# Mutational analysis of a minibinder against a YchJ-like domain

A binder to this site must cover exposed leucine and alanine side chains while accommodating the charged groups and open backbone around them. Burying nonpolar surface is generally favorable, but burying a polar group without a partner carries a cost. The target is a YchJ-like middle NTF2-like domain-containing protein from a Gammaproteobacteria bacterium, and the binder is an 87-residue miniprotein. All structures and binding changes here are a computational model's assessments of predicted interfaces, not measurements.

Target sequence: MKKQSPCPCNSGDLYASCCEPVLNGKLPRTAEQLMRSRYTAFTQNNEAYLLLSWHRSTRPKALNLADEKKIKWVDLKVLGHDPGETSAIVEFIARYKINGKAGKIHERSRFIKEGDRWFYVDGDQY

Starting binder sequence: MKIRKYYTITIYKEEPGKDYYEKTTYYVDSEEEAEKIYREYGLDPEEVKKELRENESPKGARYAFLYNKNGDSVFIHIEEDEEELDQ

Computed backbone of the complex, before any changes:
């Protein structure tokens, strides 16, 4: 991805000043920033980052992103969030296409902060 | 067409109290090369390999989350990759 490209997470910022630093080691300051970085990681098939940022209590043994290579992610819309010091919820809709057919994920995702690190826990899908 | 198989290793290391990870990616052809990398992070290669076996996907990607002797948290992700040779 070119450094001057818009960030895949649709924040309105450039990739180089939005998700790229976070994917390369900068800690997210909020659960929303973590969620956006995880969305961008999905668009890049970045399994390592997704597992790293997943809370151990719910972390899968594998994601098998290769089976999801057919997914074309279209956009991300953050609907709202319940911020907190050590726990947070972020609600979003992520739209995608598989073989030209549109789909979406609507999720209220739970996040917790341990030390300086935000982790994704799980979510309710609608 | 000829295919070369190798391993891609992604490591995130975080020191207690720091507000960033140190991320490094390695491309290695053998387990011996991977073990040298693990030792450079202050880890026992046998403990790393045990943890990787416990977190292996059906497609062979593996990960491990360990602490080294300095108390750093070290996350290791390894997967098989391939490249097409120029022939």
């Amino acid at each position: 991805m070119k450094k001057q490209s818009p960030c895949p997470c649709n924040s309105g910022d450039l990739y180089a000043s939005c998700c790229e630093p976070v994917l390369n080691g900068k800690l997210p300051r909020t659960a929303e920033q973590l969620m956006r970085s995880r969305y961008t990681a999905f668009t890049q098939n970045n399994e390592a980052y997704l597992l790293l940022s997943w809370h151990r209590s719910t972390r899968p043994k594998a994601l098998n992103l290769a089976d999801e290579k057919k997914i074309k992610w279209v956009d991300l819309k953050v609907l709202g969030h319940d911020p907190g010091e050590t726990s947070a919820i972020v609600e979003f809709i992520a739209r995608y296409k598989i073989n030209g057919k549109a789909g979406k994920i609507h999720e209220r995702s739970r996040f917790i902060k341990e030390g300086d690190r935000w982790f994704y826990v799980d979510g309710d899908q609608y | 067409m000829k295919i070369r198989k190798y391993y891609t290793i992604t490591i995130y290391k975080e020191e207690p109290g720091k507000d960033y990870y140190e991320k490094t990616t390695y491309y290695v052809d053998s387990e011996e090369e991977a073990e040298k990398i693990y030792r450079e992070y202050g880890l026992d290669p046998e403990e790393v390999k045990k943890e990787l076996r416990e977190n292996e996907s059906p497609k062979g990607a593996r990960y491990a989350f360990l602490y080294n002797k300095n108390g750093d948290s070290v996350f290791i992700h390894i997967e098989e990759d391939e490249e097409e040779l120029d022939q």

Initially, the binder's strands lie across target helix residues A48, L51 and L52, flanked by the target's loops around G25 and K61 and its strand residue R117. Each variant is made from, and compared with, the template, meaning the best design so far.

## P58->S and H77->K

Together, P58->S and H77->K are predicted to destabilize the complex severely. The binder adopts a different pose, in which loop residue S58 hydrogen-bonds to target N24. On strand 4, H77 had rested against target E47 and A48, whereas K77 only grazes target N24. Although lysine might seem a natural partner for glutamate, no such pair forms. The starting design remains the template.

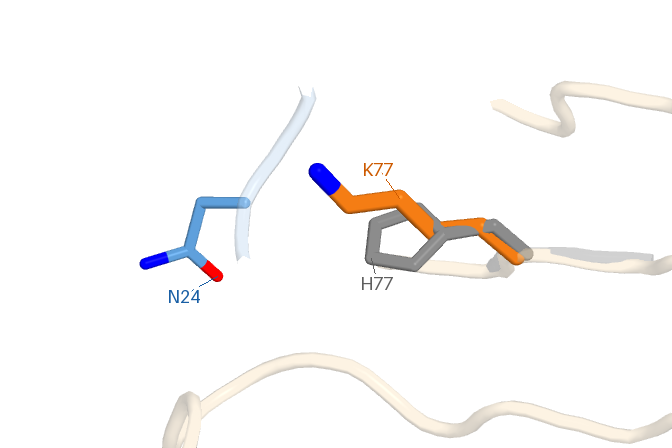
H77->K near target N24, with the old binder laid onto the new pose; in close-ups, old side chains are gray, new ones orange and target residues blue. Dashes in these pictures mark polar contacts in a single prediction; the text goes by what most predictions agree on, which may be fewer bonds.

## Y67->E

Predicted binding is improved by Y67->E. Neither side chain at this strand 3 position makes steady contact with the target. Binder E79, however, is no longer close to target E47, so relief of like-charge repulsion is a possible indirect cause. This variant becomes the template.

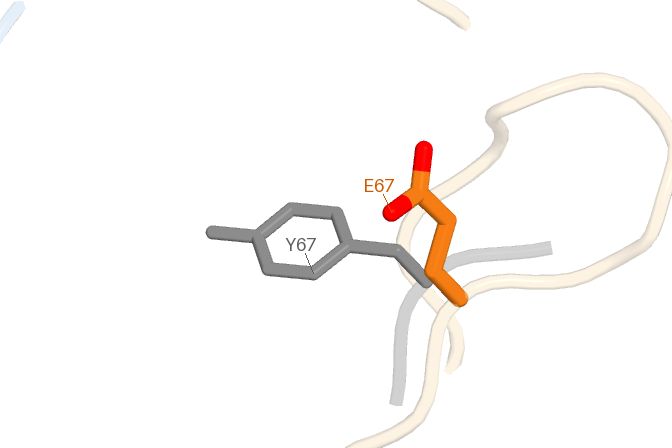
Y67->E, with no target residue close enough to be drawn.

## S57->N and H77->Y

Combining S57->N with H77->Y leaves predicted binding essentially unchanged. Loop residue 57 trades glancing contacts with target A62, L63 and N64 for a hydrogen bond to target E47. Y77 reproduces the histidine's hydrogen bond to E47 and its packing on E47 and A48. Elsewhere, gains and losses may cancel: binder D19 gains a backbone bond to target L27, while binder Y12 loses its bond to the backbone of target L23. Neither mutation is kept.

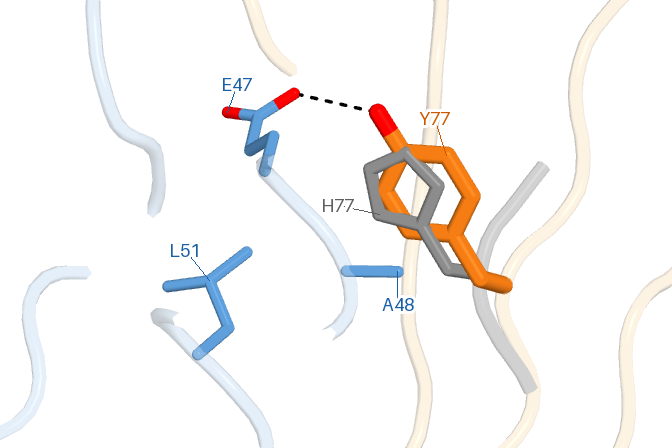
H77->Y beside target E47, A48 and L51.

## D19->L and E54->I

The pair D19->L and E54->I is expected to have little effect on affinity. Loop residue L19 packs against target L27 and D116, where aspartate only brushed L27 and R117. On helix 2, I54 remains as marginal to target K61 as glutamate was. A lost salt bridge between binder K59 and target D67 may offset the added packing, and the template stands.

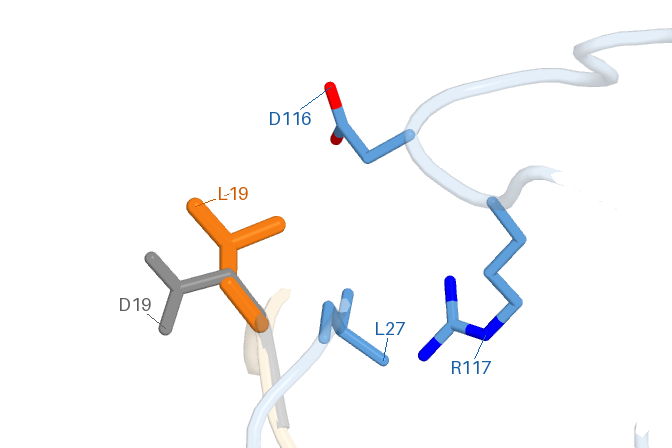
D19->L among target L27, D116 and R117.

## D81->K

D81->K is expected to reduce affinity sharply. This strand 4 position has no steady target contact with either charge. Yet binder T10 leaves target A48, Y12 loses its bond to target L23, and K23 stops packing on target N24. Similar rearrangements were harmless with S57->N and H77->Y, so the contacts do not explain the penalty. D81 is retained.

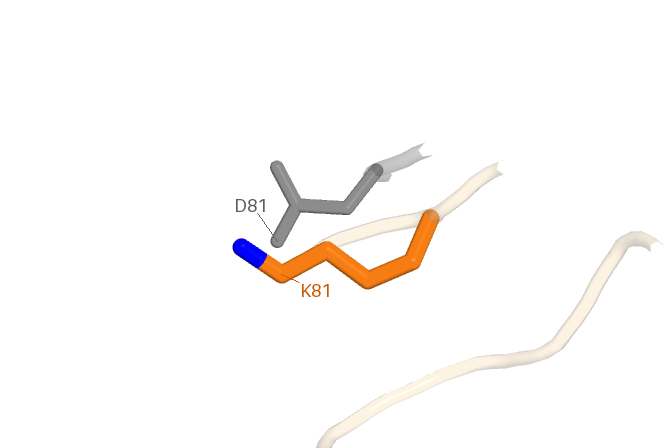
D81->K, with no target residue within drawing range.

## K23->T and N55->D

Predicted binding is greatly reduced by K23->T with N55->D. On strand 2, threonine still packs against target N24 but lacks the lysine's hydrogen bond, while loop residue 55 loses its faint contact with target K61. Binder F75 also leaves target L51, the salt bridge to target D67 breaks, and binder E79 again approaches target E47. These distributed changes cannot be assigned to either mutation, and both are discarded.

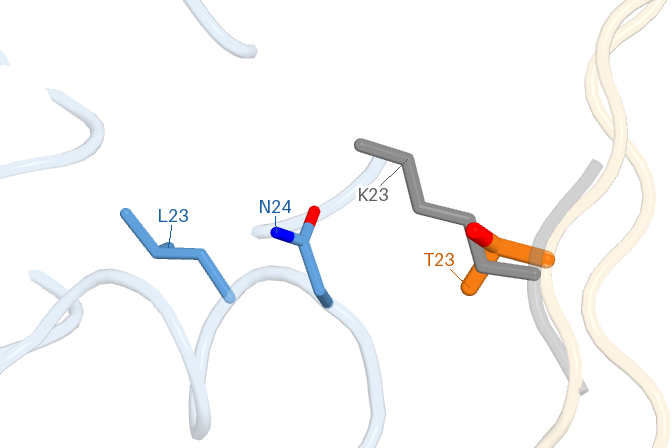
K23->T next to target L23 and N24.

## P58->E

With P58->E, predicted binding is about the same. Proline and glutamate both merely skim target N64, suggesting that this loop position contributes little directly. The template keeps its proline.

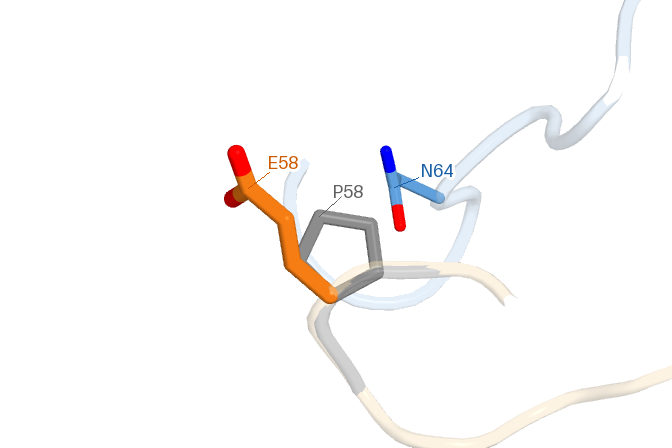
P58->E near target N64.

## E14->L and H77->Y

E14->L together with H77->Y is predicted to stabilize the complex. On strand 1, leucine gives up the salt bridge to target R117 but still packs against it, as arginine's hydrocarbon stem permits. Y77 preserves the histidine's contacts with target E47 and A48 and extends to L51. Binder Y12 also gains packing on target G25, and D19 a backbone bond to target L27, although T10 leaves A48.

Broader nonpolar coverage plausibly helps, but H77->Y was neutral alongside S57->N, so the credit belongs to the pair. Both mutations enter the template.

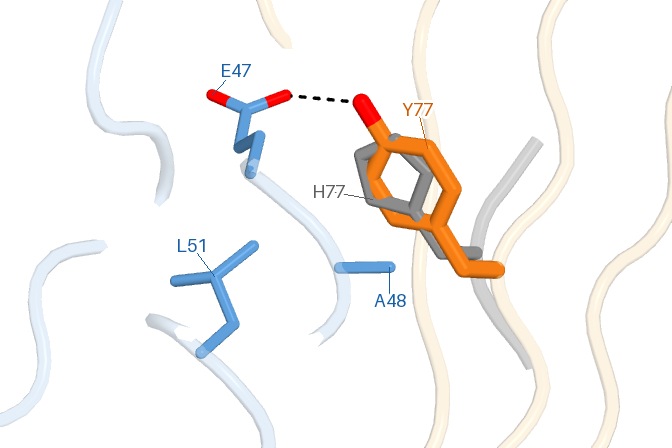
H77->Y with target E47, A48 and L51.

## Y12->H and Y21->W

Introducing Y12->H and Y21->W is expected to hurt binding. H12, on strand 1, still touches target L52 but loses the bond to L23 and the packing on G25. Loop residue W21 keeps its backbone bond to G25 and most of its packing, but loses contact with L27 and the hydrogen bond to R117. Binder K23 also disengages from target N24. The tyrosines, which are retained, appear to offer a better combination of reach and polarity.

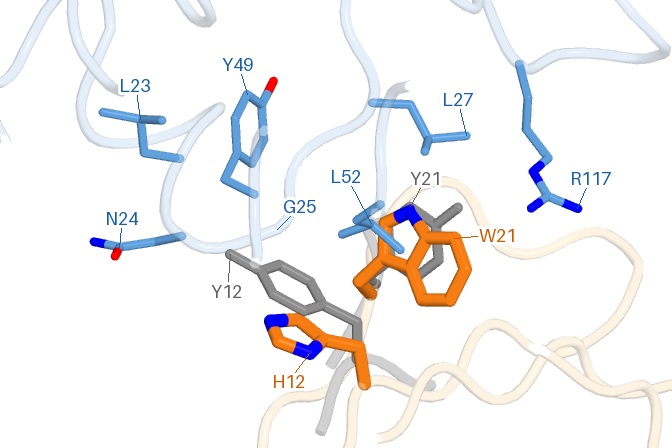
Y12->H and Y21->W amid target L23, N24, G25, L27, L52 and R117.

## K23->V

K23->V produces no clear change in predicted binding. Valine barely reaches target N24 and G25, and the lysine's hydrogen bond disappears, as do binder Y12's contacts with target L23 and G25. These interactions therefore seem dispensable here, which argues against blaming the earlier K23->T and N55->D result on the lysine's bond alone. The template is unaltered.

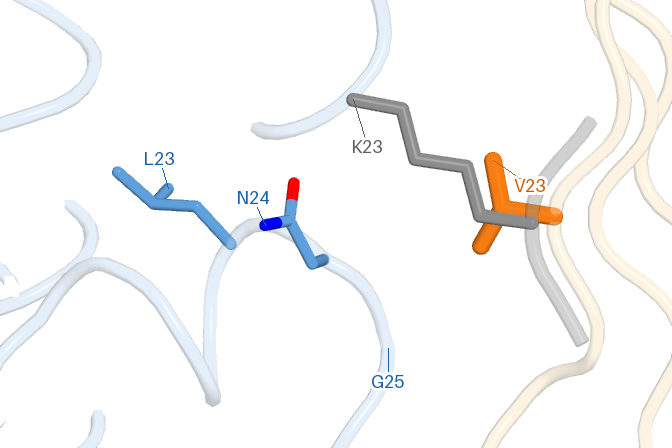
K23->V beside target L23, N24 and G25.

## F65->H and Y77->E

F65->H with Y77->E is predicted to destabilize the complex strongly. On strand 3, F65 had packed on target L52 and R59; histidine instead hydrogen-bonds to R59 and, through its backbone, to target R56. E77 retains only a slight touch on target A48, and the pose shifts. New polar contacts, including a salt bridge from binder K59 to target E47, apparently cannot replace the lost aromatic packing. The variant is set aside.

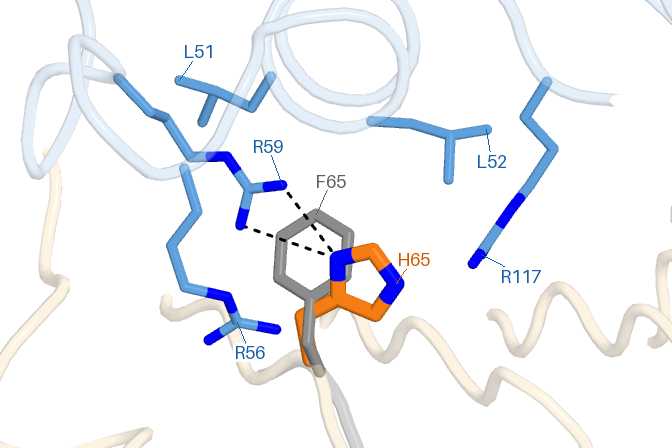
F65->H with target L51, L52, R56, R59 and R117.

## Y21->H and Y63->E

A large loss of affinity is expected from Y21->H and Y63->E. H21 still engages target G25 and L52 but no longer reaches L27 or R117. On strand 3, Y63 had packed on target L51, R59 and K61 and hydrogen-bonded to the backbone of P60; glutamate keeps only L51. Despite the nearby positive charges, it forms no salt bridge, suggesting that this surface suits a ring better. Both tyrosines stay, though their contributions are not separated.

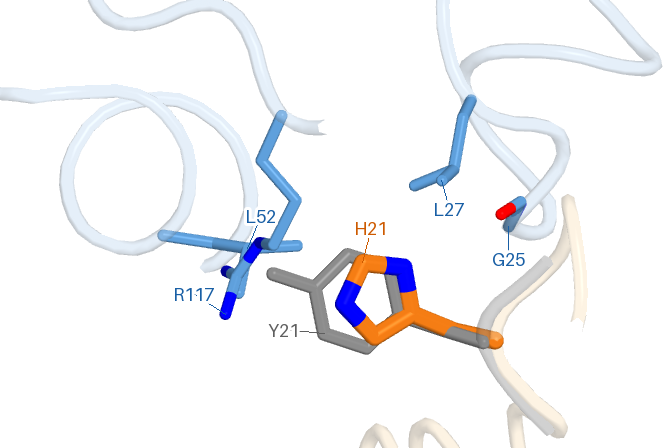
Y21->H among target G25, L27, L52 and R117.

## P58->E

On the updated template, P58->E again leaves predicted binding unchanged. Glutamate brushes target N64, where proline now has no steady contact. So marginal a gain seems to add nothing, and it is not adopted.

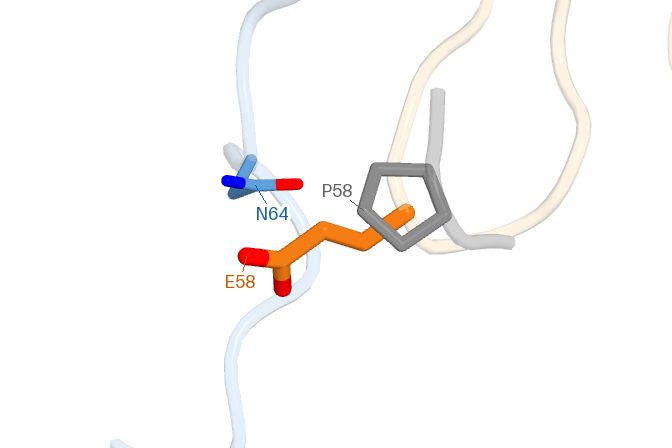
P58->E alongside target N64.

## P45->V and S57->N

P45->V and S57->N are jointly expected to enhance affinity. Position 45, on helix 2, has no steady target contact before or after, although replacing proline could influence the helix. N57 exchanges a light touch on target A62 for a hydrogen bond to E47, whose carboxylate suits an amide donor. The same bond brought no net gain earlier, so neither mutation can be credited alone. Both are carried forward.

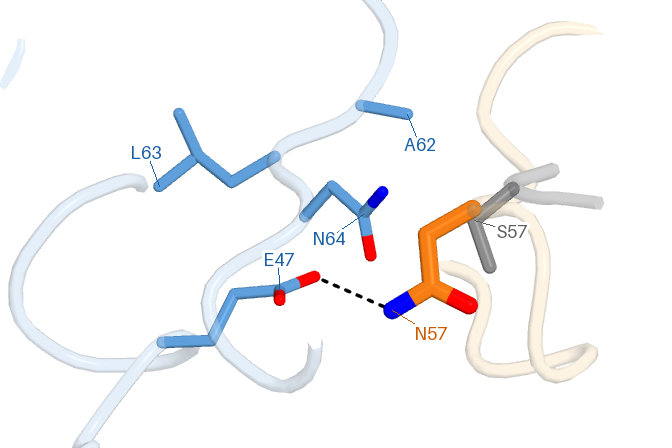
S57->N with target E47, A62, L63 and N64.

## F75->W

The single mutation F75->W is expected to hurt binding substantially. Phenylalanine on strand 4 covers target A48, L51 and L52, whereas tryptophan contacts only the leucines. Binder S73 also loses its hydrogen bond to target R117. The larger ring probably fits poorly and disturbs its neighbors, so F75 remains.

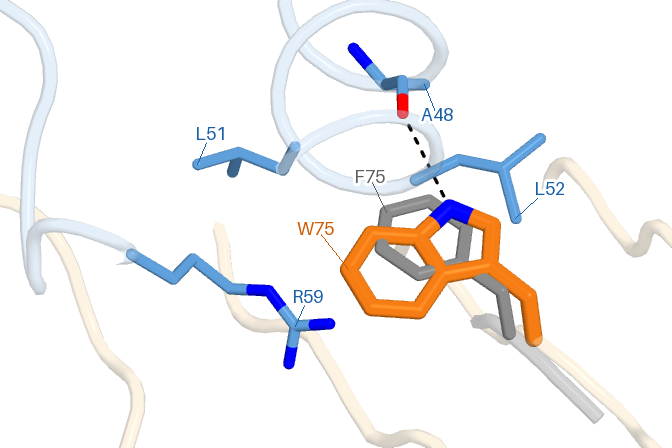
F75->W against target A48, L51, L52 and R59.

## K18->R and F75->L

Predicted binding holds steady with K18->R and F75->L. Loop residue R18 adds only a passing contact with target D116 to the lysine's with L27. Like tryptophan, L75 keeps target L51 and L52 but loses A48. That loss is thus unlikely to explain the tryptophan penalty by itself, leaving bulk the more plausible cause. Neither mutation is taken up.

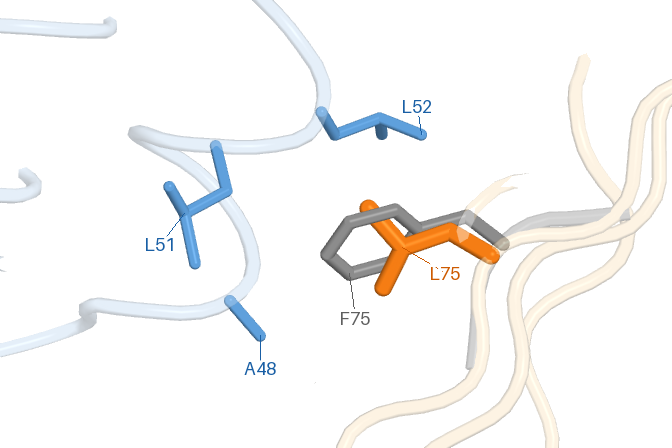
F75->L against target A48, L51 and L52.

## F65->M and Y77->A

With F65->M and Y77->A, predicted binding falls steeply. Methionine scarcely touches target L52 and R59, while alanine keeps A48 but abandons E47 and L51. Binder K59 also leaves target A66. Both replacements are nonpolar, suggesting that hydrophobicity without sufficient reach or the appropriate shape is inadequate. The template is retained.

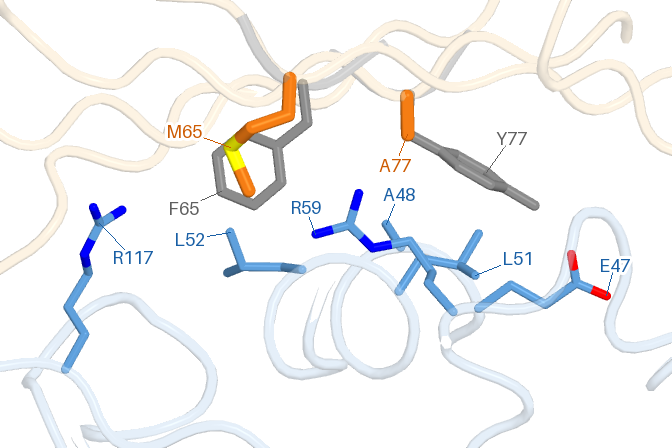
F65->M and Y77->A with target E47, A48, L51, L52, R59 and R117.

## The resulting design and the demands of the site

The best design carries E14->L, P45->V, S57->N, Y67->E and H77->Y. Its predicted binding is much improved over the start, and its interface is modelled with confidence.

Final binder sequence: MKIRKYYTITIYKLEPGKDYYEKTTYYVDSEEEAEKIYREYGLDVEEVKKELRENENPKGARYAFLENKNGDSVFIYIEEDEEELDQ

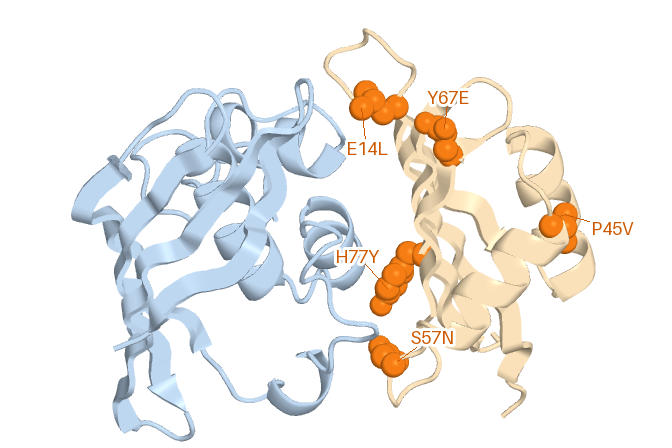
The final complex, with the target pale blue, the binder pale orange and side chains that differ from the start as orange spheres.

The predictions favor a largely aromatic cover over target A48, L51 and L52. Binder positions 63 and 77 suit tyrosines, which pack while hydrogen-bonding to target P60 and E47, respectively, and position 65 suits phenylalanine. Position 75 accepts phenylalanine or, apparently, leucine, but not tryptophan. Binder Y12 and Y21 extend the cover toward the target's G25 loop and R117. Most of these preferences rest on paired mutations.

At the rim, leucine serves at binder position 14 and asparagine at 57, while positions 23 and 58 show some latitude. Away from direct contact, the predictions favor glutamate over tyrosine at 67 and aspartate over lysine at 81. They disfavor exchanging the central rings for charged or very small side chains, even where an opposite charge on the target lies close by.